# Mutating a nanobody against a STAS/SEC14 domain-containing protein

The target, a STAS/SEC14 domain-containing protein from Gammaproteobacteria: MQKRQTKAYQIQQIDQVLWVQVFGVSTLLGTEEYVRDFRTLVAPATAKPWAVVLDIRQWQPSPAQALELLKQNSVWAIANNLHHVELLLPTDELLTWQYLKATEVQKPAYLTRHIAEDEASARQFLQAAGYLKGAD

The starting nanobody, numbered sequentially along the chain: DVQLQESGGGLVQAGGSLRLSCAASGSISGFNIMGWWRQAPGKEREFVARINVSGYSYLADSVKGRFTISIDSAENTLALQMNRLKPEDTAVYYCFAFNSNVYWGQGTQVTVSS

Backbone model:
């Protein structure tokens, strides 16, 4: 299955892109389920460079243990051919700081990140860079 | 506003080589990613290659091992070295660059005769 939807998140794999949207209050159990679904859905794409769109505009504060899982998932993704991140950030400065701190990892030379204004601009980049088919 | 201009296209026999260049009106160090697409007559555009600011490159399977993408910071150009060309490589080649917007060149024709 290339799509998973719960009350707390939606994850969809299309071509070489994993589209992630988070909506709810994050708990440790919910974050464990999220990481499992994340890795399961992206698995078909990991043999080649892939990109993730992380739409965290609705993301809620998380306990420290859940944040550590998110950091470890970033390490896993990078180790499994993640080459680009399109990031849609919440307007709340504290939530933004919390996320950026939680995902602070050493970036290899092949990894790039862009803070997108909206989903359309993220799609435009991903099409131009060849992560999505049909660049028109 | 950034302008991109391709050059180096032309007619070449199968097995030959060409080097395409893409000149930018602004500094190319300001782009996160640059690269090439191509479009053959009657076909959709096809991804060819990209290169990031760290110099890491990725090429499509159809050209891997034959094409090389590079940045020449001194000349402020993006280059695509195309070796062992095949008739299937015949297309208009477009460079692109991205910072917060995507910019495209006007294209240069490459024709590979059998």
């Amino acid at each position: 299955m290339q799509k998973r939807q719960t009350k707390a998140y939606q994850i969809q794999q299309i071509d070489q892109v994993l589209w992630v949207q988070v909506f709810g209050v994050s708990t440790l159990l919910g974050t464990e389920e999220y990481v499992r679904d994340f890795r399961t859905l992206v698995a078909p794409a990991t043999a080649k460079p892939w990109a993730v769109v992380l739409d965290i505009r609705q993301w809620q504060p998380s306990p420290a243990q859940a944040l550590e899982l998110l950091k470890q998932n970033s390490v896993w993704a990078i180790a499994n051919n993640l080459h680009h991140v399109e990031l849609l950030l919440p307007t709340d400065e504290l939530l933004t700081w919390q996320y950026l701190k939680a995902t602070e990892v050493q970036k290899p030379a092949y990894l790039t990140r862009h803070i997108a204004e909206d989903e359309a601009s993220a799609r435009q980049f991903l099409q131009a860079a060849g992560y999505l088919k049909g660049a028109d | 506003d950034v302008q991109l201009q391709e050059s180096g296209g032309g007619l070449v026999q199968a097995g030959g080589s060409l080097r395409l260049s893409c000149a930018a009106s602004g500094s190319i160090s300001g782009f996160n990613i640059m690269g090439w697409w191509r479009q053959a007559p009657g076909k959709e555009r096809e991804f060819v290659a990209r290169i990031n600011v760290s110099g890491y490159s990725y090429l499509a399977d159809s050209v891997k091992g034959r094409f090389t993408i590079s940045i020449d910071s001194a000349e402020n150009t993006l280059a695509l070295q195309m070796n062992r060309l095949k008739p299937e490589d015949t297309a208009v080649y477009y460079c692109f660059a991205f910072n917060s917007n995507v910019y495209w060149g006007q294209g240069t024709q490459v024709t590979v005769s059998s």

All structures and changes in binding described here were predicted by computation, not measured.

Round 1. F98G was predicted to strengthen binding. In the binder's CDR3, Phe98 had rested against the target's His114 and Phe125, whereas glycine only grazed Phe125. Elsewhere, binder Val102 reached Phe125 and framework Trp37 reached target Gly134. A gain from deleting an aromatic ring suggests that the ring had crowded this spot, or that the loop settled better with a flexible backbone. The Gly98 variant became the parent sequence.

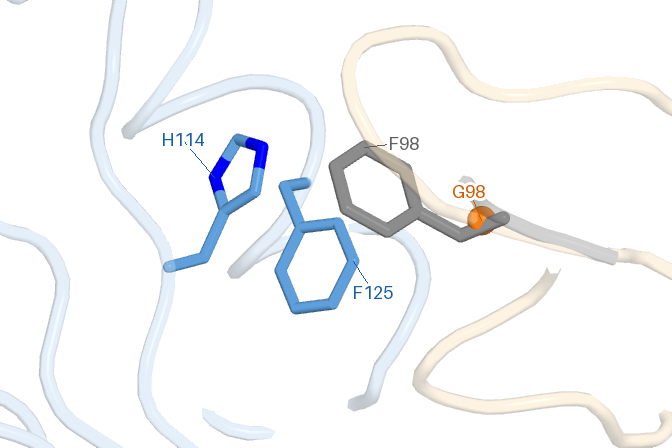
F98G beside target His114 and Phe125, with the old side chain in gray, the new in orange and target residues in blue. Each close-up shows one of several predicted models, with close polar atoms joined by dashes; the text follows the consensus of the predictions, so the two can differ.

Round 2. S54G+Y58L+G98V gave a far poorer predicted binder. In the parent sequence, CDR2 residues Ser54 and Tyr58 lay against target Ala109 and Pro49, respectively. The variant could not be placed reliably on the target, so there were no new contacts to read. Losing the ring over the proline or putting a branched side chain at 98 could each have been costly, but the three mutations could not be separated.

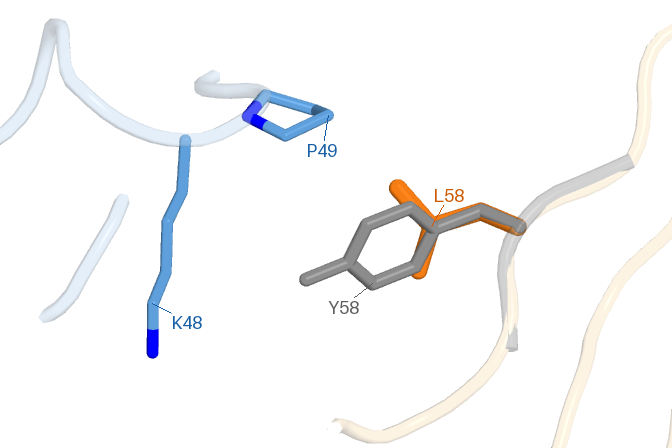
Y58L, shown with target Lys48 and Pro49.

Round 3. With N32R+G98P+S100K, the modelled interaction got weaker. CDR1 Asn32 had contacted target Phe125, while arginine only brushed Thr112 and Arg113, whose charge it shares. Pro98 did meet Phe125, but binder Val102 lost it, and Lys100 had nothing lasting to replace the hydrogen bond from Ser100 to target His114. Proline may have stiffened CDR3 in an unhelpful shape, though either companion mutation could have contributed.

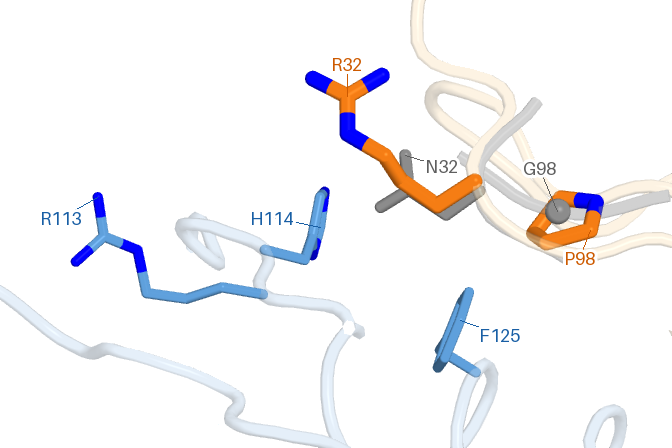
N32R and G98P, with target Arg113, His114 and Phe125.

Round 4. Y56I+Y58D was predicted to weaken binding greatly. In CDR2, Tyr56 had spanned target His83 and Tyr110, and isoleucine shifted to Ala109 and Tyr110. Asp58 still touched target Pro49, but a small carboxylate is a poor substitute for an aromatic face against a proline ring. Binder Arg50 also lost its hydrogen bond to target Tyr131, and binder Asn52 came off Thr112, so removing the two tyrosines seems to have unsettled the whole loop.

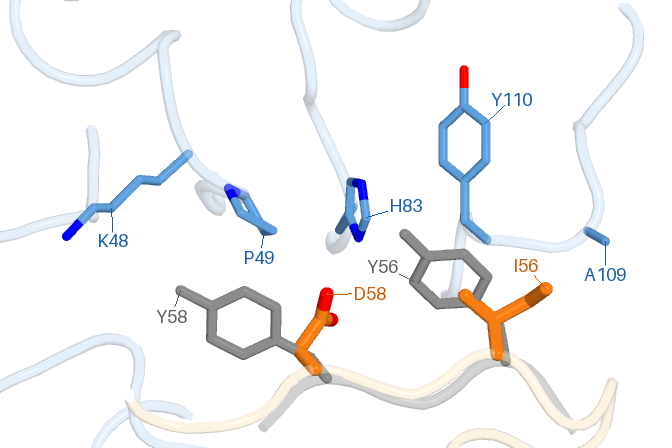
Y56I and Y58D among target Lys48, Pro49, His83, Ala109 and Tyr110.

Round 5. S54E left predicted binding about the same. Serine had sat against target Ala109, and glutamate touched it only lightly. The new charge found no partner and carried no evident penalty, as one might expect at the rim of an interface. The parent sequence kept Ser54.

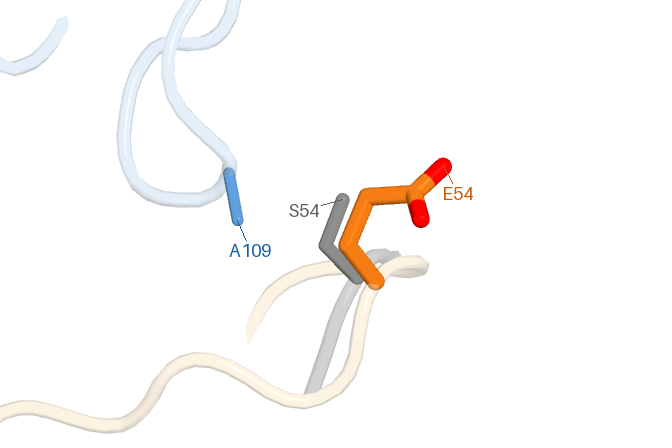
S54E next to target Ala109.

Round 6. S100K made no real difference to the modelled interaction. The CDR3 serine's hydrogen bond to target His114 gave way to a glancing contact from lysine, so that bond was apparently dispensable. The mutation was not retained, but its neutrality pointed to Arg32 or Pro98 as the likelier trouble in round 3.

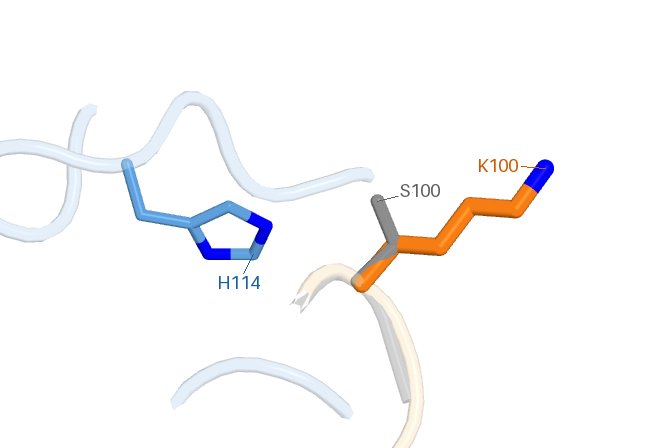
S100K next to target His114.

Round 7. R50F+F96L sharply weakened the modelled interaction. CDR2 Arg50 had hydrogen-bonded to both the backbone of target Ala129 and Tyr131, while CDR3 Phe96 covered Ala128 and Ala129. No dependable pose emerged for the variant. Phenylalanine's side chain cannot make arginine's hydrogen bonds, and leucine offers less surface than a ring, so the pair probably loosened two holds on the end of the same target helix.

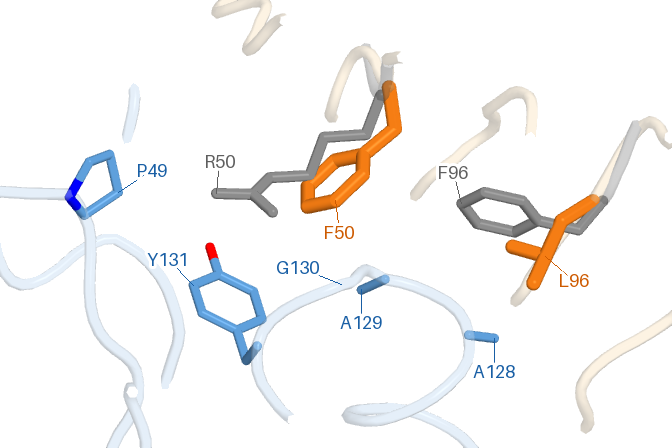
R50F and F96L, laid onto the parent sequence's pose, with target Pro49, Ala128, Ala129, Gly130 and Tyr131.

Round 8. N99L was neither a better nor a poorer predicted binder. CDR3 Asn99 had skimmed target His114 and Phe125. With leucine there, binder residues 99 and 100 both made backbone hydrogen bonds to His114, and binder Asn32 bonded to the backbone of Arg113. Against that, binder Val102 lost target Gln124 and Trp37 lost Gly134. The extra hydrogen bonds brought no net gain, and the parent sequence stayed as it was.

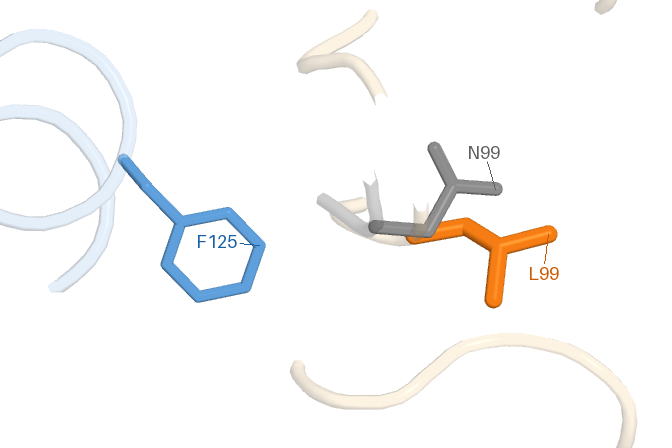
N99L, shown with target Phe125.

Round 9. N32I+S54E made the modelled interaction stronger. Where Asn32 had reached only target Phe125, isoleucine also lay against Thr112 and His114, bridging a strand and a helix. Binder Ile33 gained Thr112 as well, and Asn99 formed a backbone hydrogen bond to His114. Glu54 simply kept the contact with target Ala109. Since S54E alone had been neutral, the gain most likely came from Ile32, whose branched, nonpolar side chain seems to suit the surface between these rings. Both mutations entered the parent sequence.

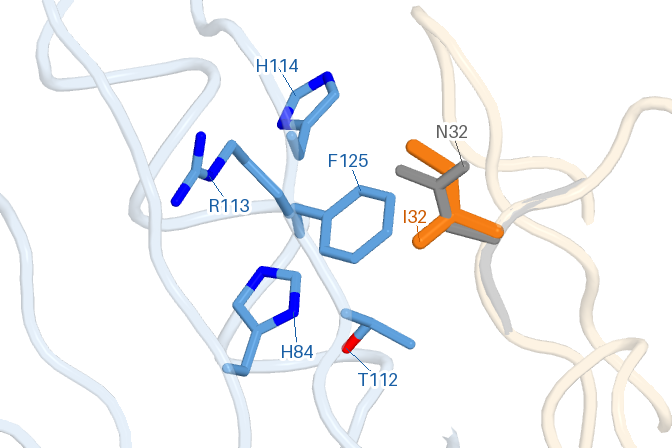
N32I among target His84, Thr112, Arg113, His114 and Phe125.

Round 10. I33L+N99L+S100K produced a better predicted binder. In CDR1, Leu33 kept target Thr112 and Phe125 but gave up Ala129. Leu99 touched His114 and Phe125 only lightly, and the backbone hydrogen bond to His114 passed from residue 99 to Lys100, which also formed a salt bridge with target Glu117. That ion pair is an attractive explanation, but S100K and N99L had each been neutral on the earlier parent sequence, and I33L was not tested alone. Perhaps the changed neighbors brought the lysine within reach. All three were carried forward.

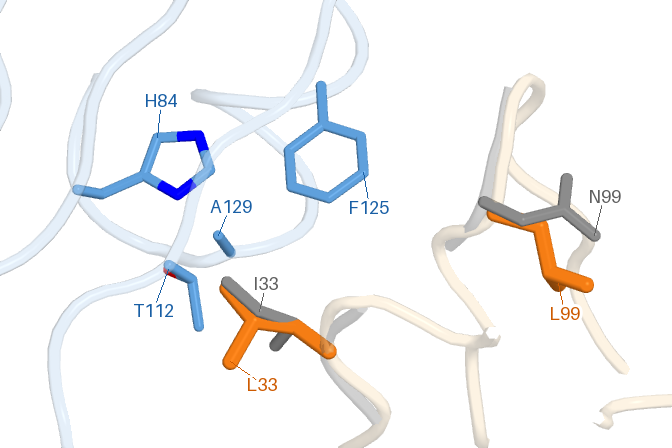
I33L and N99L, with target His84, Thr112, Phe125 and Ala129.

Round 11. Under N52F+Y56L+F96L, the modelled interaction became much weaker. CDR2 Asn52 had hydrogen-bonded to the backbone of target Ala109. Phenylalanine lost that bond and reached to His84, Thr112 and Phe125, while binder Ile32 and Leu33 both came off Thr112, as though the ring had displaced them. Leu56 kept target Tyr110 but not Ala109, and Leu96 kept Ala128 but not Ala129. Each site gave something up, so none could be singled out.

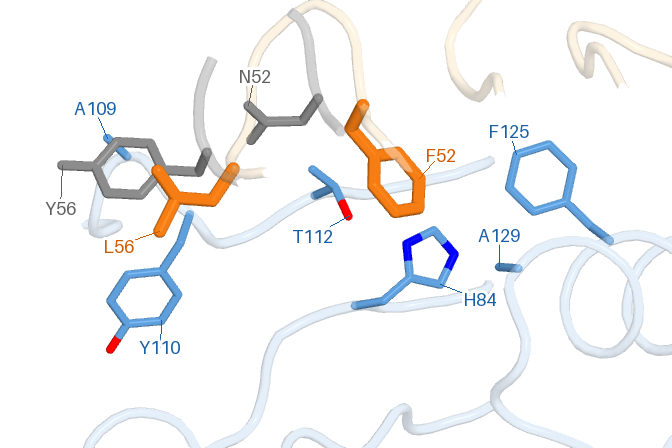
N52F and Y56L among target His84, Ala109, Tyr110, Thr112, Phe125 and Ala129.

Round 12. I32D+R50Y+Y56F was a much poorer predicted binder. Ile32 had by then been nestled against target Thr112, Arg113, His114 and Phe125, and aspartate hardly met any of them. Tyr50 preserved a hydrogen bond to target Tyr131 but not the one to the Ala129 backbone. Phe56 held Tyr110 and exchanged Ala109 for His83. Binder Leu33 also lost Phe125 and Phe96 lost Ala129, suggesting that both the nonpolar patch and the hold on the helix had suffered.

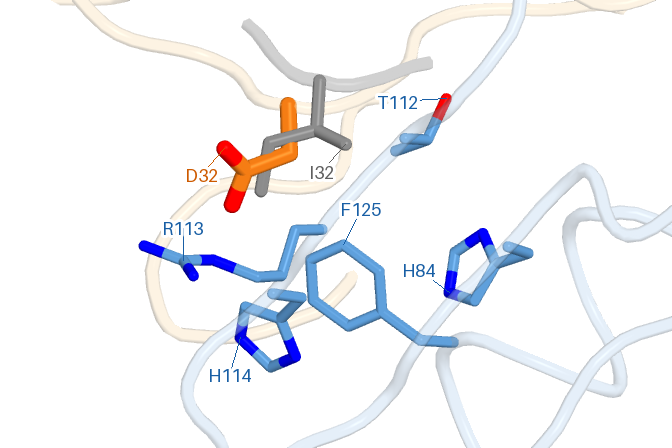
I32D, shown with target His84, Thr112, Arg113, His114 and Phe125.

Round 13. R50Y+Y56W was predicted to weaken binding. Tyr50 again bonded to target Tyr131 while missing the Ala129 backbone, and binder Phe96 again slipped off Ala129. Trp56 lay against target His83 and Tyr110, much as tyrosine had at the start. Carbonyls at the end of a helix lack partners within it and welcome a donor like arginine, so position 50 was the more obvious suspect, although the tryptophan could not be cleared.

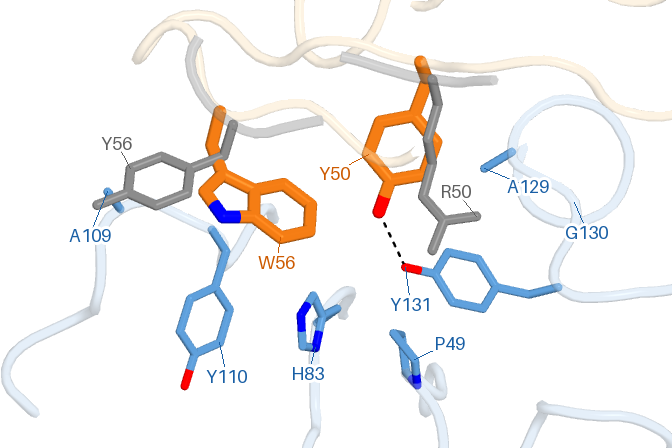
R50Y and Y56W, with target Pro49, His83, Ala109, Tyr110, Ala129, Gly130 and Tyr131.

Round 14. After V102I, predicted binding was essentially unchanged. Both side chains at this CDR3 position rested on target Phe125 and Ala128. The extra methylene seemed to have room but nothing more to reach, and valine stayed in the parent sequence.

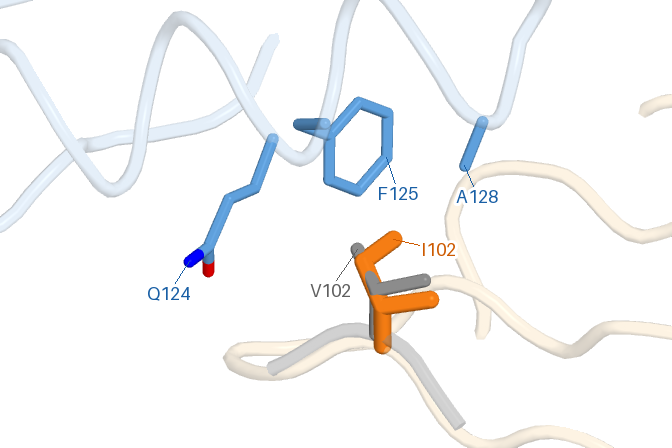
V102I beside target Gln124, Phe125 and Ala128.

Round 15. N52L weakened the modelled interaction. Leucine contacted target Tyr110 and Thr112 but could not replace asparagine's hydrogen bond to the Ala109 backbone. Nearby, binder Glu54 lost Ala109, Leu33 lost Thr112 and Ile32 lost Arg113. Because leucine is close to asparagine in size, this single mutation argued that the polar amide mattered, in keeping with the Phe52 variant of round 11.

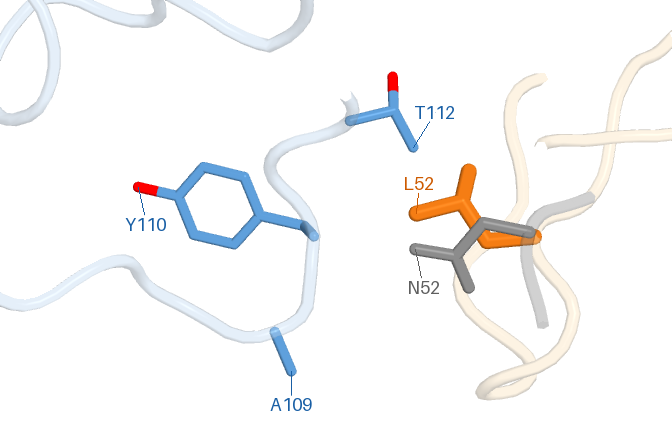
N52L beside target Ala109, Tyr110 and Thr112.

Round 16. I32D on its own gave a poorer predicted binder. Isoleucine's close contacts with target Thr112, Arg113, His114 and Phe125 all became marginal, and no salt bridge to Arg113 formed. Binder Leu33 and Asn52 lost Thr112 too. Aspartate is costly to strip of water and presumably had little to offer this patch. The drop was smaller than in round 12, implying that the mutations at 50 and 56 had together added to that loss.

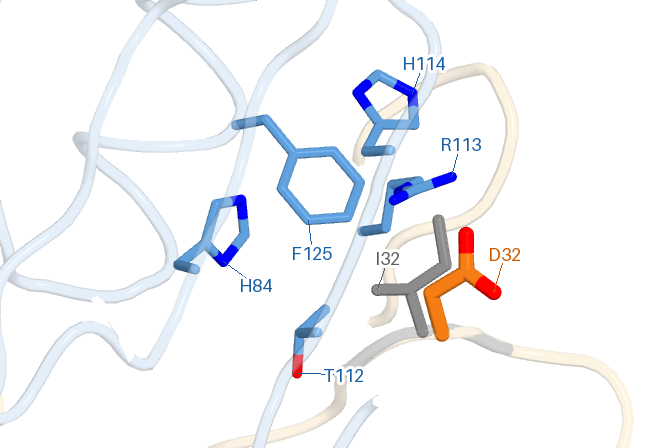
I32D among target His84, Thr112, Arg113, His114 and Phe125.

Round 17. I32Y+R50W+F96W was predicted to make binding weaker. Tyr32 touched the same target residues as isoleucine, and Trp96 still covered Ala128 and Ala129. Trp50 kept a hydrogen bond to the Ala129 backbone but lost Tyr131, the reverse of tyrosine's compromise. The salt bridge between framework Asp61 and target Lys48 also disappeared. Three bulkier rings may have shifted the binder enough to break these polar links, but their separate effects were unresolved.

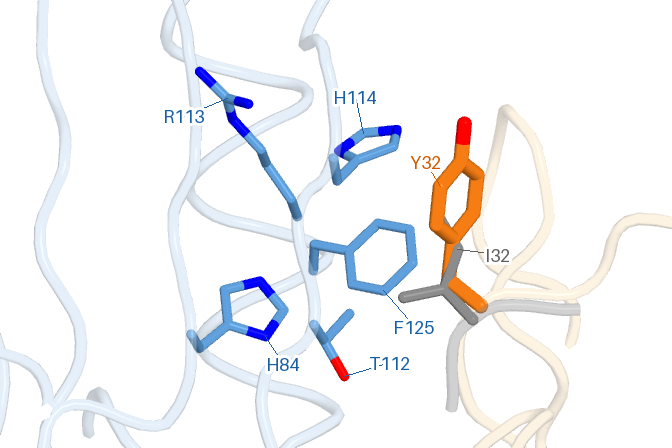
I32Y, shown with target His84, Thr112, Arg113, His114 and Phe125.

Round 18. With I32L+Y56F+F96I, the modelled interaction grew weaker. Leu32 retained target His114 and Phe125 but let go of Thr112 and Arg113, and binder Leu33 and Asn52 also left Thr112. Phe56 reproduced the tyrosine's contacts, while Ile96 reached Ala128 but not Ala129. The lost contacts pointed to positions 32 and 96, suggesting that shape mattered there as well as hydrophobicity.

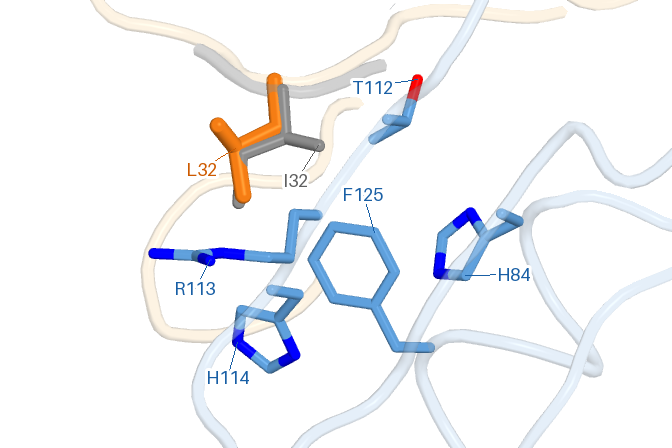
I32L, shown with target His84, Thr112, Arg113, His114 and Phe125.

The best design was the parent sequence from round 10, carrying N32I+I33L+S54E+F98G+N99L+S100K. It had a confidently modelled interface and was a far better predicted binder than the starting nanobody.

Its sequence: DVQLQESGGGLVQAGGSLRLSCAASGSISGFILMGWWRQAPGKEREFVARINVEGYSYLADSVKGRFTISIDSAENTLALQMNRLKPEDTAVYYCFAGLKNVYWGQGTQVTVSS

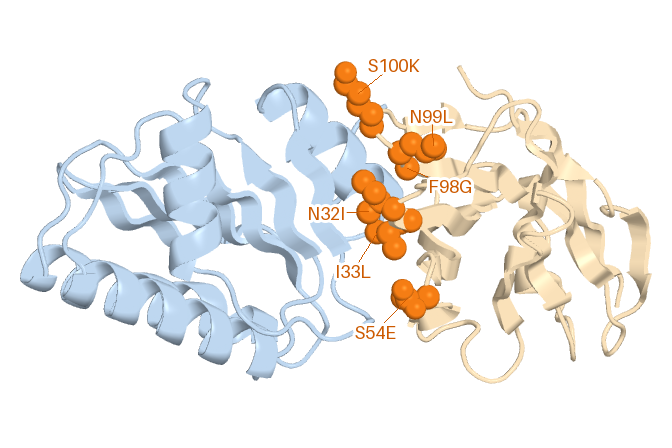
The whole final complex, with the target in pale blue, the binder in pale orange and side chains that differ from the start as orange spheres.

For this target, the predictions favor a nonpolar cover over the helix bearing Phe125, Ala128 and Ala129, supplied by binder Leu33, Trp37, Phe47, Phe96, Val102 and Trp104. They favor isoleucine at binder position 32, bridging Phe125 and the strand from Thr112 to His114, and glycine over phenylalanine at 98. Around this cover they favor well-placed polar groups: binder Arg50 bonding to both the Ala129 backbone and Tyr131, Asn52 bonding to the Ala109 backbone, and Asp61 and Lys100 pairing with target Lys48 and Glu117, though neither salt bridge was shown to help on its own. Binder Tyr56 and Tyr58 are worth keeping against target Tyr110 and Pro49, while positions 54, 99 and 102 tolerated the substitutions tried singly.

The clearest things to avoid, by these predictions, are aspartate at binder position 32 and a nonpolar replacement for Asn52. Every variant that replaced Arg50, Tyr56, Tyr58 or Phe96, or put a side chain back at 98, was also a poorer predicted binder, although those mutations always came with others.